User: The target is the endoribonuclease YbeY from Alienimonas, or possibly one domain of it. Where does this 63-residue minibinder sit?

Target: MGGPGDDAGHGPALGDGDELAGETLLAVEVDETVPHADRLAAAAVAALKVGGAVAAQLELAVVHDAEMHALNVRWLKHDYTTDVLSFPLGGAGTPGDPLSGQVIVNPDYAFREAAGHAWPPHELSADLRELMLYVAHGTLHVCGFDDQTDAQLSEMRAAEAAALAACDVAVPPGHGSPGGDGGSGVSEGQRSG

Starting binder: MSKEFKQAKKQYGEEFSKGDHLFLLYHVAKNSGNPKIIEAAEKEIEEVTKGMTPEEIEEMLKQ

Structure prediction before any mutation:
Amino acid sequence: MGGPGDDAGHGPALGDGDELAGETLLAVEVDETVPHADRLAAAAVAALKVGGAVAAQLELAVVHDAEMHALNVRWLKHDYTTDVLSFPLGGAGTPGDPLSGQVIVNPDYAFREAAGHAWPPHELSADLRELMLYVAHGTLHVCGFDDQTDAQLSEMRAAEAAALAACDVAVPPGHGSPGGDGGSGVSEGQRSG
Amino acid sequence: MSKEFKQAKKQYGEEFSKGDHLFLLYHVAKNSGNPKIIEAAEKEIEEVTKGMTPEEIEEMLKQ
């Protein structure tokens, strides 16, 4: 029988990795003045989870047509505005090497495109849900998803739908990834220049 | 670095150059409000420009 009072109350280190057990390792930052910032951040977090990231730091920015057009011209040599730009900045997506990236979305583009899609009735507006889809799409690109082949596009669309479903948003059938080069792809029709 | 560039190039097409990628990284590093995003961009800039002279960097940015 061990002595009853041999412990001073300071336990030794138990070797438990409690500093590594944090559950909020998916960090998404968006300017709090952005309308529906919490909904956009939720879409990004859901997309990070679907994309397989365990740890991430993502900056989500909202810009309008003029700034998005300027970014697209300057960086991508595209003389038109677009829906989403995403910039992977590295990381394996693990706690010791978090996934890093920036996603930039355009609500003006979402407003125009949402009317042409069959978004079902919902508490959230169609243009907000369209914008959430752009957030999911850009975030999945940061996670390493592509949309160059039909198979890749199909996987992207399934992942987008899964991410939005986690936010209680159903993506309409046939509504696909918007990509930087939208479905129509008619660059001369966007701006008379 | 090369991995991130290849990822971006697949996304944006064959005309997306190493210079475009580097310019974007400088923009993120200068304008982000998030210190962790700034650090990630600066780390990638260091990797992309490793061993390059100022003249080589200028030439890359002109692509």

Reply: It covers target strands carrying E59, F87 and L89, and reaches helical residues W75, L76 and H141. All structures and effects here come from a prediction model, and real binding may differ. Each design modifies the best binder so far, called the reference.

User: What does K10Y/Y12K/A40V do?

Reply: The predicted effect is negative, so the start remains the reference. Binder K10 originally forms a salt bridge with target D146, while binder Y12 rests against target L76 and L85. The variant has no reliable pose. Losing the charge pair or the ring could explain this, but A40V may also contribute.

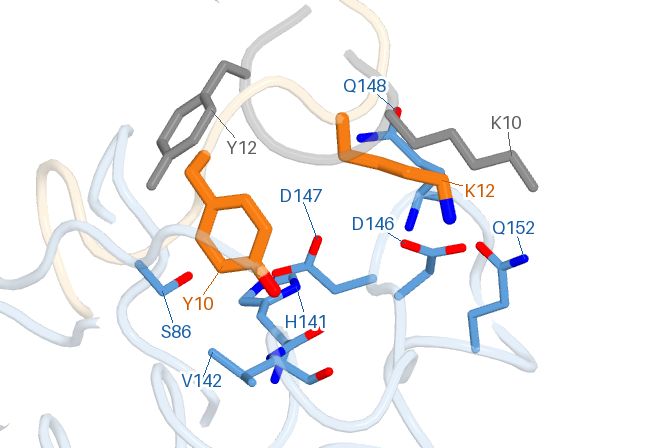
Y12K/K10Y on the earlier pose, with old side chains gray, new ones orange and target residues, including S86 and D146, blue. Each close-up shows one of several predicted models, with close polar atoms joined by dashes; a bond that most other predictions lack is treated as absent in the text.

User: And E44Q?

Reply: It has a positive predicted effect and is kept. The glutamate has no consistent partner, whereas glutamine lies against target L89. A neutral amide is probably easier than a charge to place beside leucine.

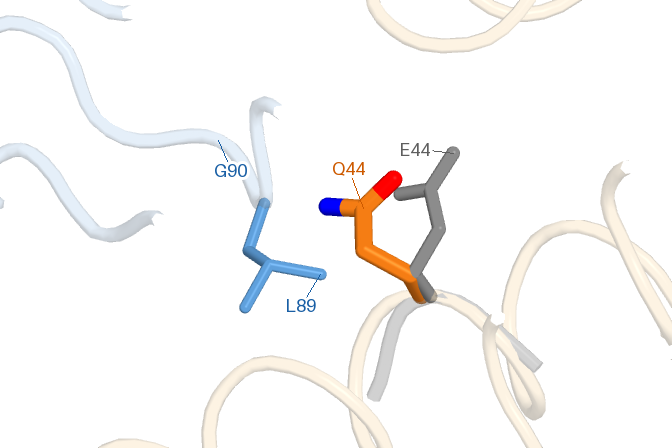
E44Q beside target L89 and G90.

User: How about L24Y/N34S?

Reply: The prediction is positive, and both carry forward. Binder Y24 keeps leucine's contacts with target W75 and F87 and adds a hydrogen bond to target Q102. Binder S34 preserves the hydrogen bond to target E29, and binder E4 gains contact with target P88. Tyrosine seems suited to an aromatic patch with a polar edge, though neither substitution is isolated.

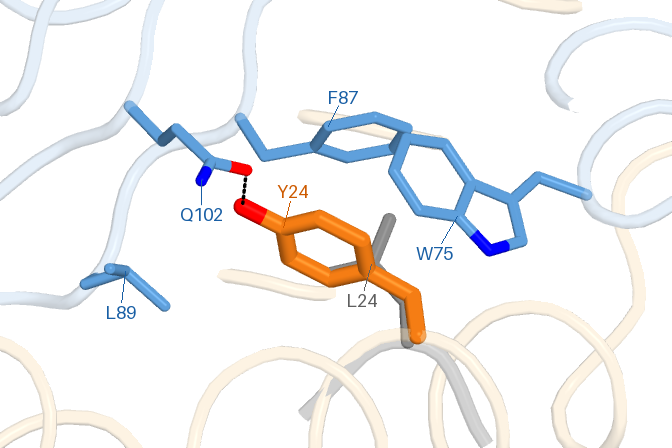
L24Y with target W75, F87, L89 and Q102.

User: What happens with D20E/Q44P?

Reply: A strongly negative effect is predicted, and the pair is dropped. In the reference, binder D20 pairs with target K77 and binder Q44 touches target L89. The variant cannot be placed confidently. Proline may disrupt the binder's third helix, although the longer acid could also matter.

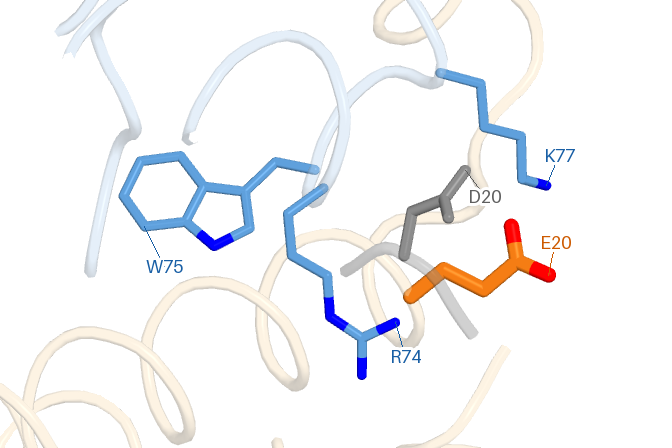
D20E on the earlier pose, near target R74, W75 and K77.

User: What about D20S?

Reply: Its predicted effect is positive, making this the reference. Serine gives up the salt bridge to target K77, but touches target W75 and hydrogen-bonds to its backbone. Elsewhere, the backbone of binder G33 gains a hydrogen bond to target E59, while binder I37 loses target Q57. A small polar group may fit here more comfortably than an acid.

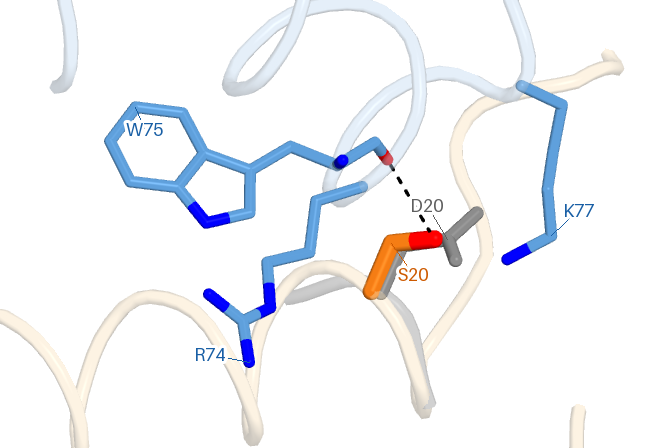
D20S with target R74, W75 and K77.

User: How does Y12R/F16Q/I37R fare?

Reply: The predicted effect is large and negative, so the reference stands. Binder Y12 and F16 normally cover target L76 and F87, and binder I37 meets target E59 and L89. No dependable pose emerges afterward, plausibly because polar side chains replace so much hydrophobic surface.

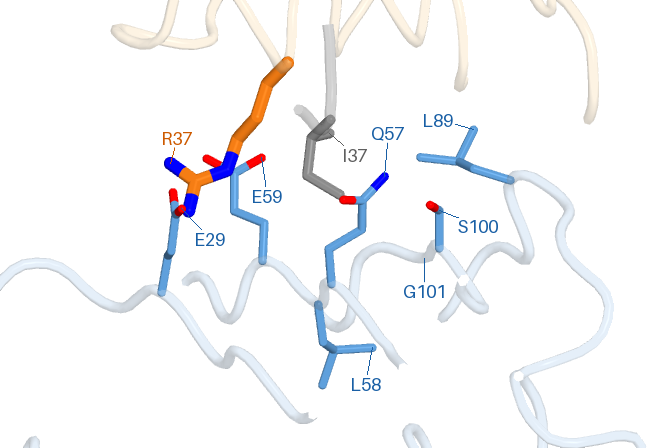
I37R on the earlier pose, near target Q57, E59 and L89.

User: And Y24D?

Reply: It is sharply negative in the prediction and is discarded. Tyrosine spans target W75, F87 and Q102, whereas the aspartate design has no trustworthy placement. A short, charged side chain probably cannot cover those aromatic rings and is costly to bury.

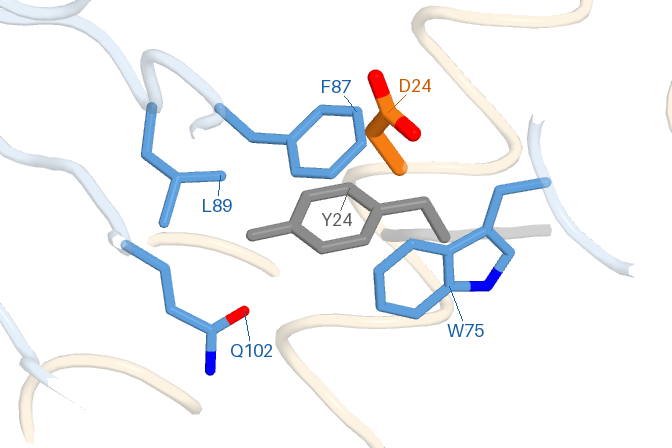
Y24D on the earlier pose, with target W75, F87 and Q102.

User: What comes of E15D/Y24F/N31K?

Reply: The predicted effect is strongly negative, and the design is set aside. In the reference, binder E15 only grazes the target and binder N31 has no consistent partner. Phenylalanine lacks the hydroxyl that bonds to target Q102, but leucine lacks it too and supports a pose in the starting design. With the variant's pose uncertain, the cause is unresolved.

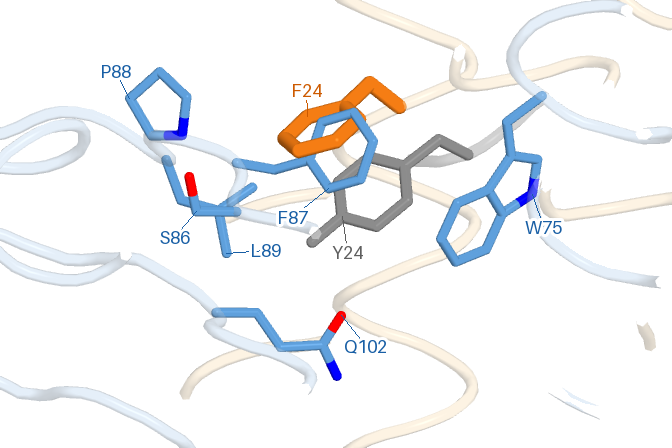
Y24F on the earlier pose, with target W75, F87 and Q102.

User: What does Q44R do?

Reply: It has a large negative predicted effect, so glutamine stays. Where glutamine contacts target L89, arginine leaves the binder without a reliable pose. Since glutamine also outperforms glutamate, this spot may disfavor either charge, though arginine's length could contribute.

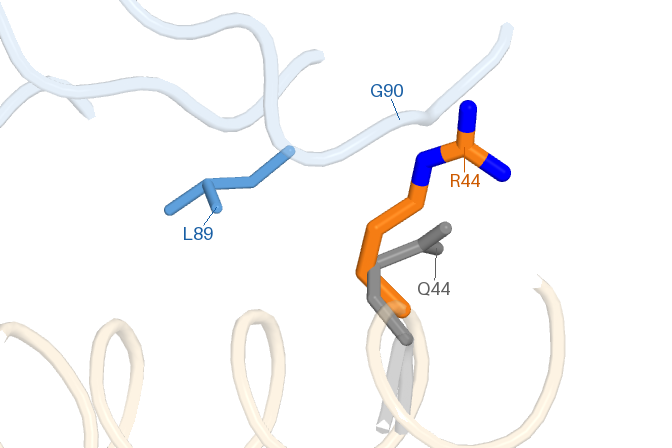
Q44R near target L89 and G90.

User: And A8G/E15K?

Reply: The prediction is strongly negative, and neither is kept. Binder A8 only brushes target F87 and P88, as binder E15 does target L76, K77 and H78. Such light contacts hardly explain why the variant cannot be placed. Glycine might loosen the first helix, or lysine might repel target K77.

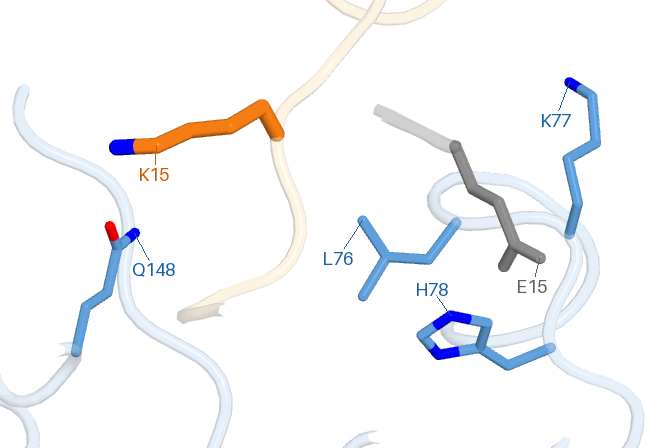
E15K on the earlier pose, near target L76, K77 and H78.

User: How about E15D/H21Y/F23Y?

Reply: Together they have a positive predicted effect and enter the reference. Binder Y21 hydrogen-bonds to the backbone of target P88, where histidine has no steady contact. Binder Y23 keeps target R74 but loses W75, and binder S20 also stops leaning on that tryptophan. Binder D15 remains peripheral. The new bond may outweigh the losses, but no single substitution can take the credit.

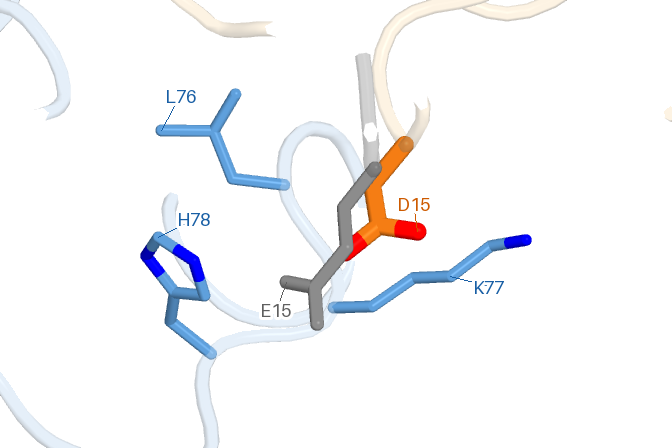
E15D beside target L76, K77 and H78.

User: What happens with A8Y/K10N/Q11H?

Reply: A large negative effect is predicted, leaving the reference unchanged. Binder Y8 presses against target F87 and P88, far more contact than alanine makes, and the pose shifts. Binder position 10 trades target D146 and Q148 for H78, and position 11 trades target S86 and H141 for D83. Binder E4 loses target P88, L89 and G90. Contacts gained elsewhere apparently fail to compensate for the first helix's lost anchors.

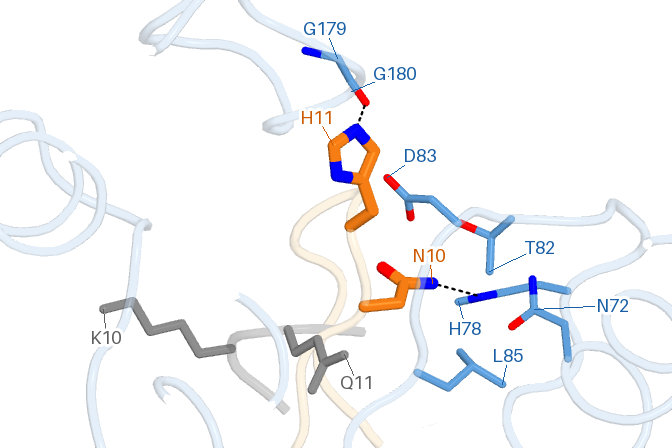
Q11H/K10N near target H78 and D83, with the old binder laid onto the new pose.

User: And Q7Y/Y24L/A40E?

Reply: This is strongly negative in the prediction and is not adopted. Binder Y7 adds contacts around target H141, G144 and F145, but lacks glutamine's bond to the target V142 backbone. Binder L24 loses the bond to target Q102, and binder Y21 its bond to target P88. Binder E40 lies against target L89 and S100, which alanine only skims. The lost bonds, or a charge beside leucine, may outweigh the added packing.

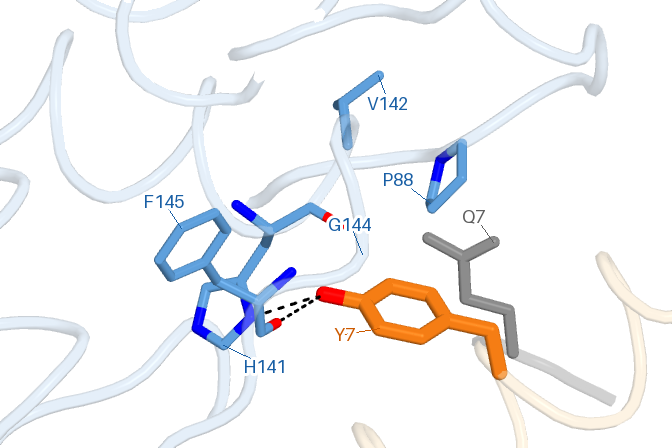
Q7Y with target P88, H141, V142, G144 and F145.

User: What about H27Y?

Reply: The predicted effect is about neutral, so histidine stays. Tyrosine retains contact with target W75 and also reaches target L71, without evident benefit.

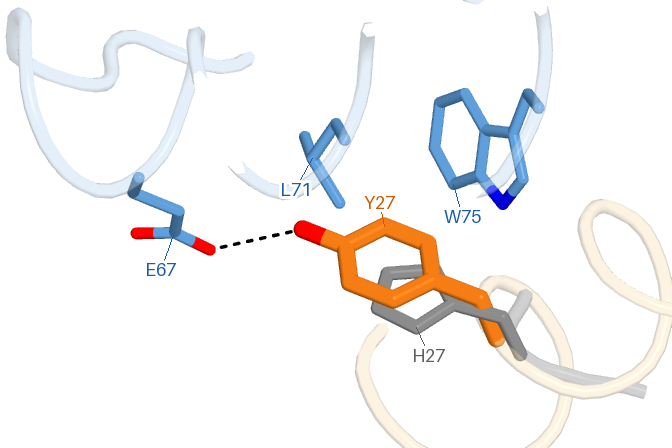
H27Y near target E67, L71 and W75.

User: And D15L?

Reply: The effect is predicted to be large and negative, so aspartate remains. Leucine settles against target K77, which aspartate only grazes, and binder Q7 loses its bond to the target V142 backbone. An acid may suit this loop near a lysine, but the contacts do not explain so large a drop.

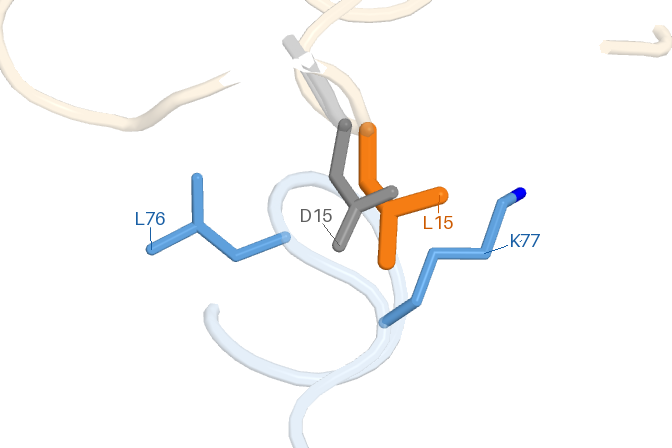
D15L beside target L76 and K77.

User: Which design is best overall?

Reply: The one carrying E15D/D20S/H21Y/F23Y/L24Y/N34S/E44Q. Relative to the start, the predicted effect is strongly positive, and the interface is modelled with confidence.

Final binder: MSKEFKQAKKQYGEDFSKGSYLYYLYHVAKNSGSPKIIEAAEKQIEEVTKGMTPEEIEEMLKQ

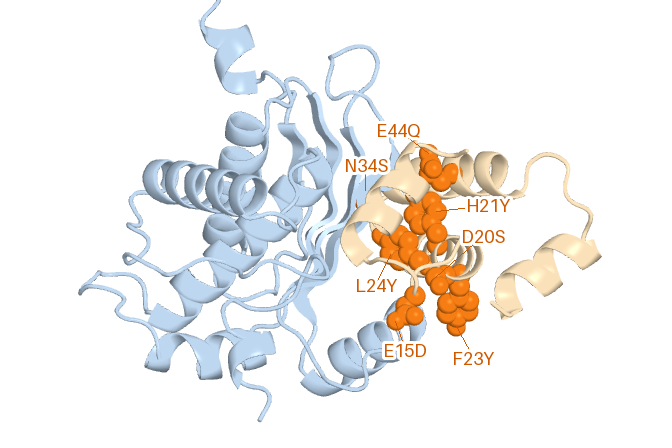
The final complex, with the target pale blue, the binder pale orange and substituted side chains as orange spheres.

User: What does this target want from a binder?

Reply: The predictions favor aromatic side chains at binder positions 12, 16 and 24, covering target W75, L76 and F87, with tyrosine at 24 also reaching target Q102. Binder Q7, K10 and Q11 supply polar anchors, while binder E4, I37 and a neutral Q44 meet target L89. A small polar residue is favored at binder position 20, and an acid at 15. Binder Y21 and S34 provide hydrogen bonds, though their separate value is untested.

On the binder, the predictions disfavor aspartate at 24, charge at 44 and leucine at 15. Combined substitutions also caution, less directly, against making the hydrophobic contacts polar, replacing the first helix's anchors, or putting proline or glycine into helices.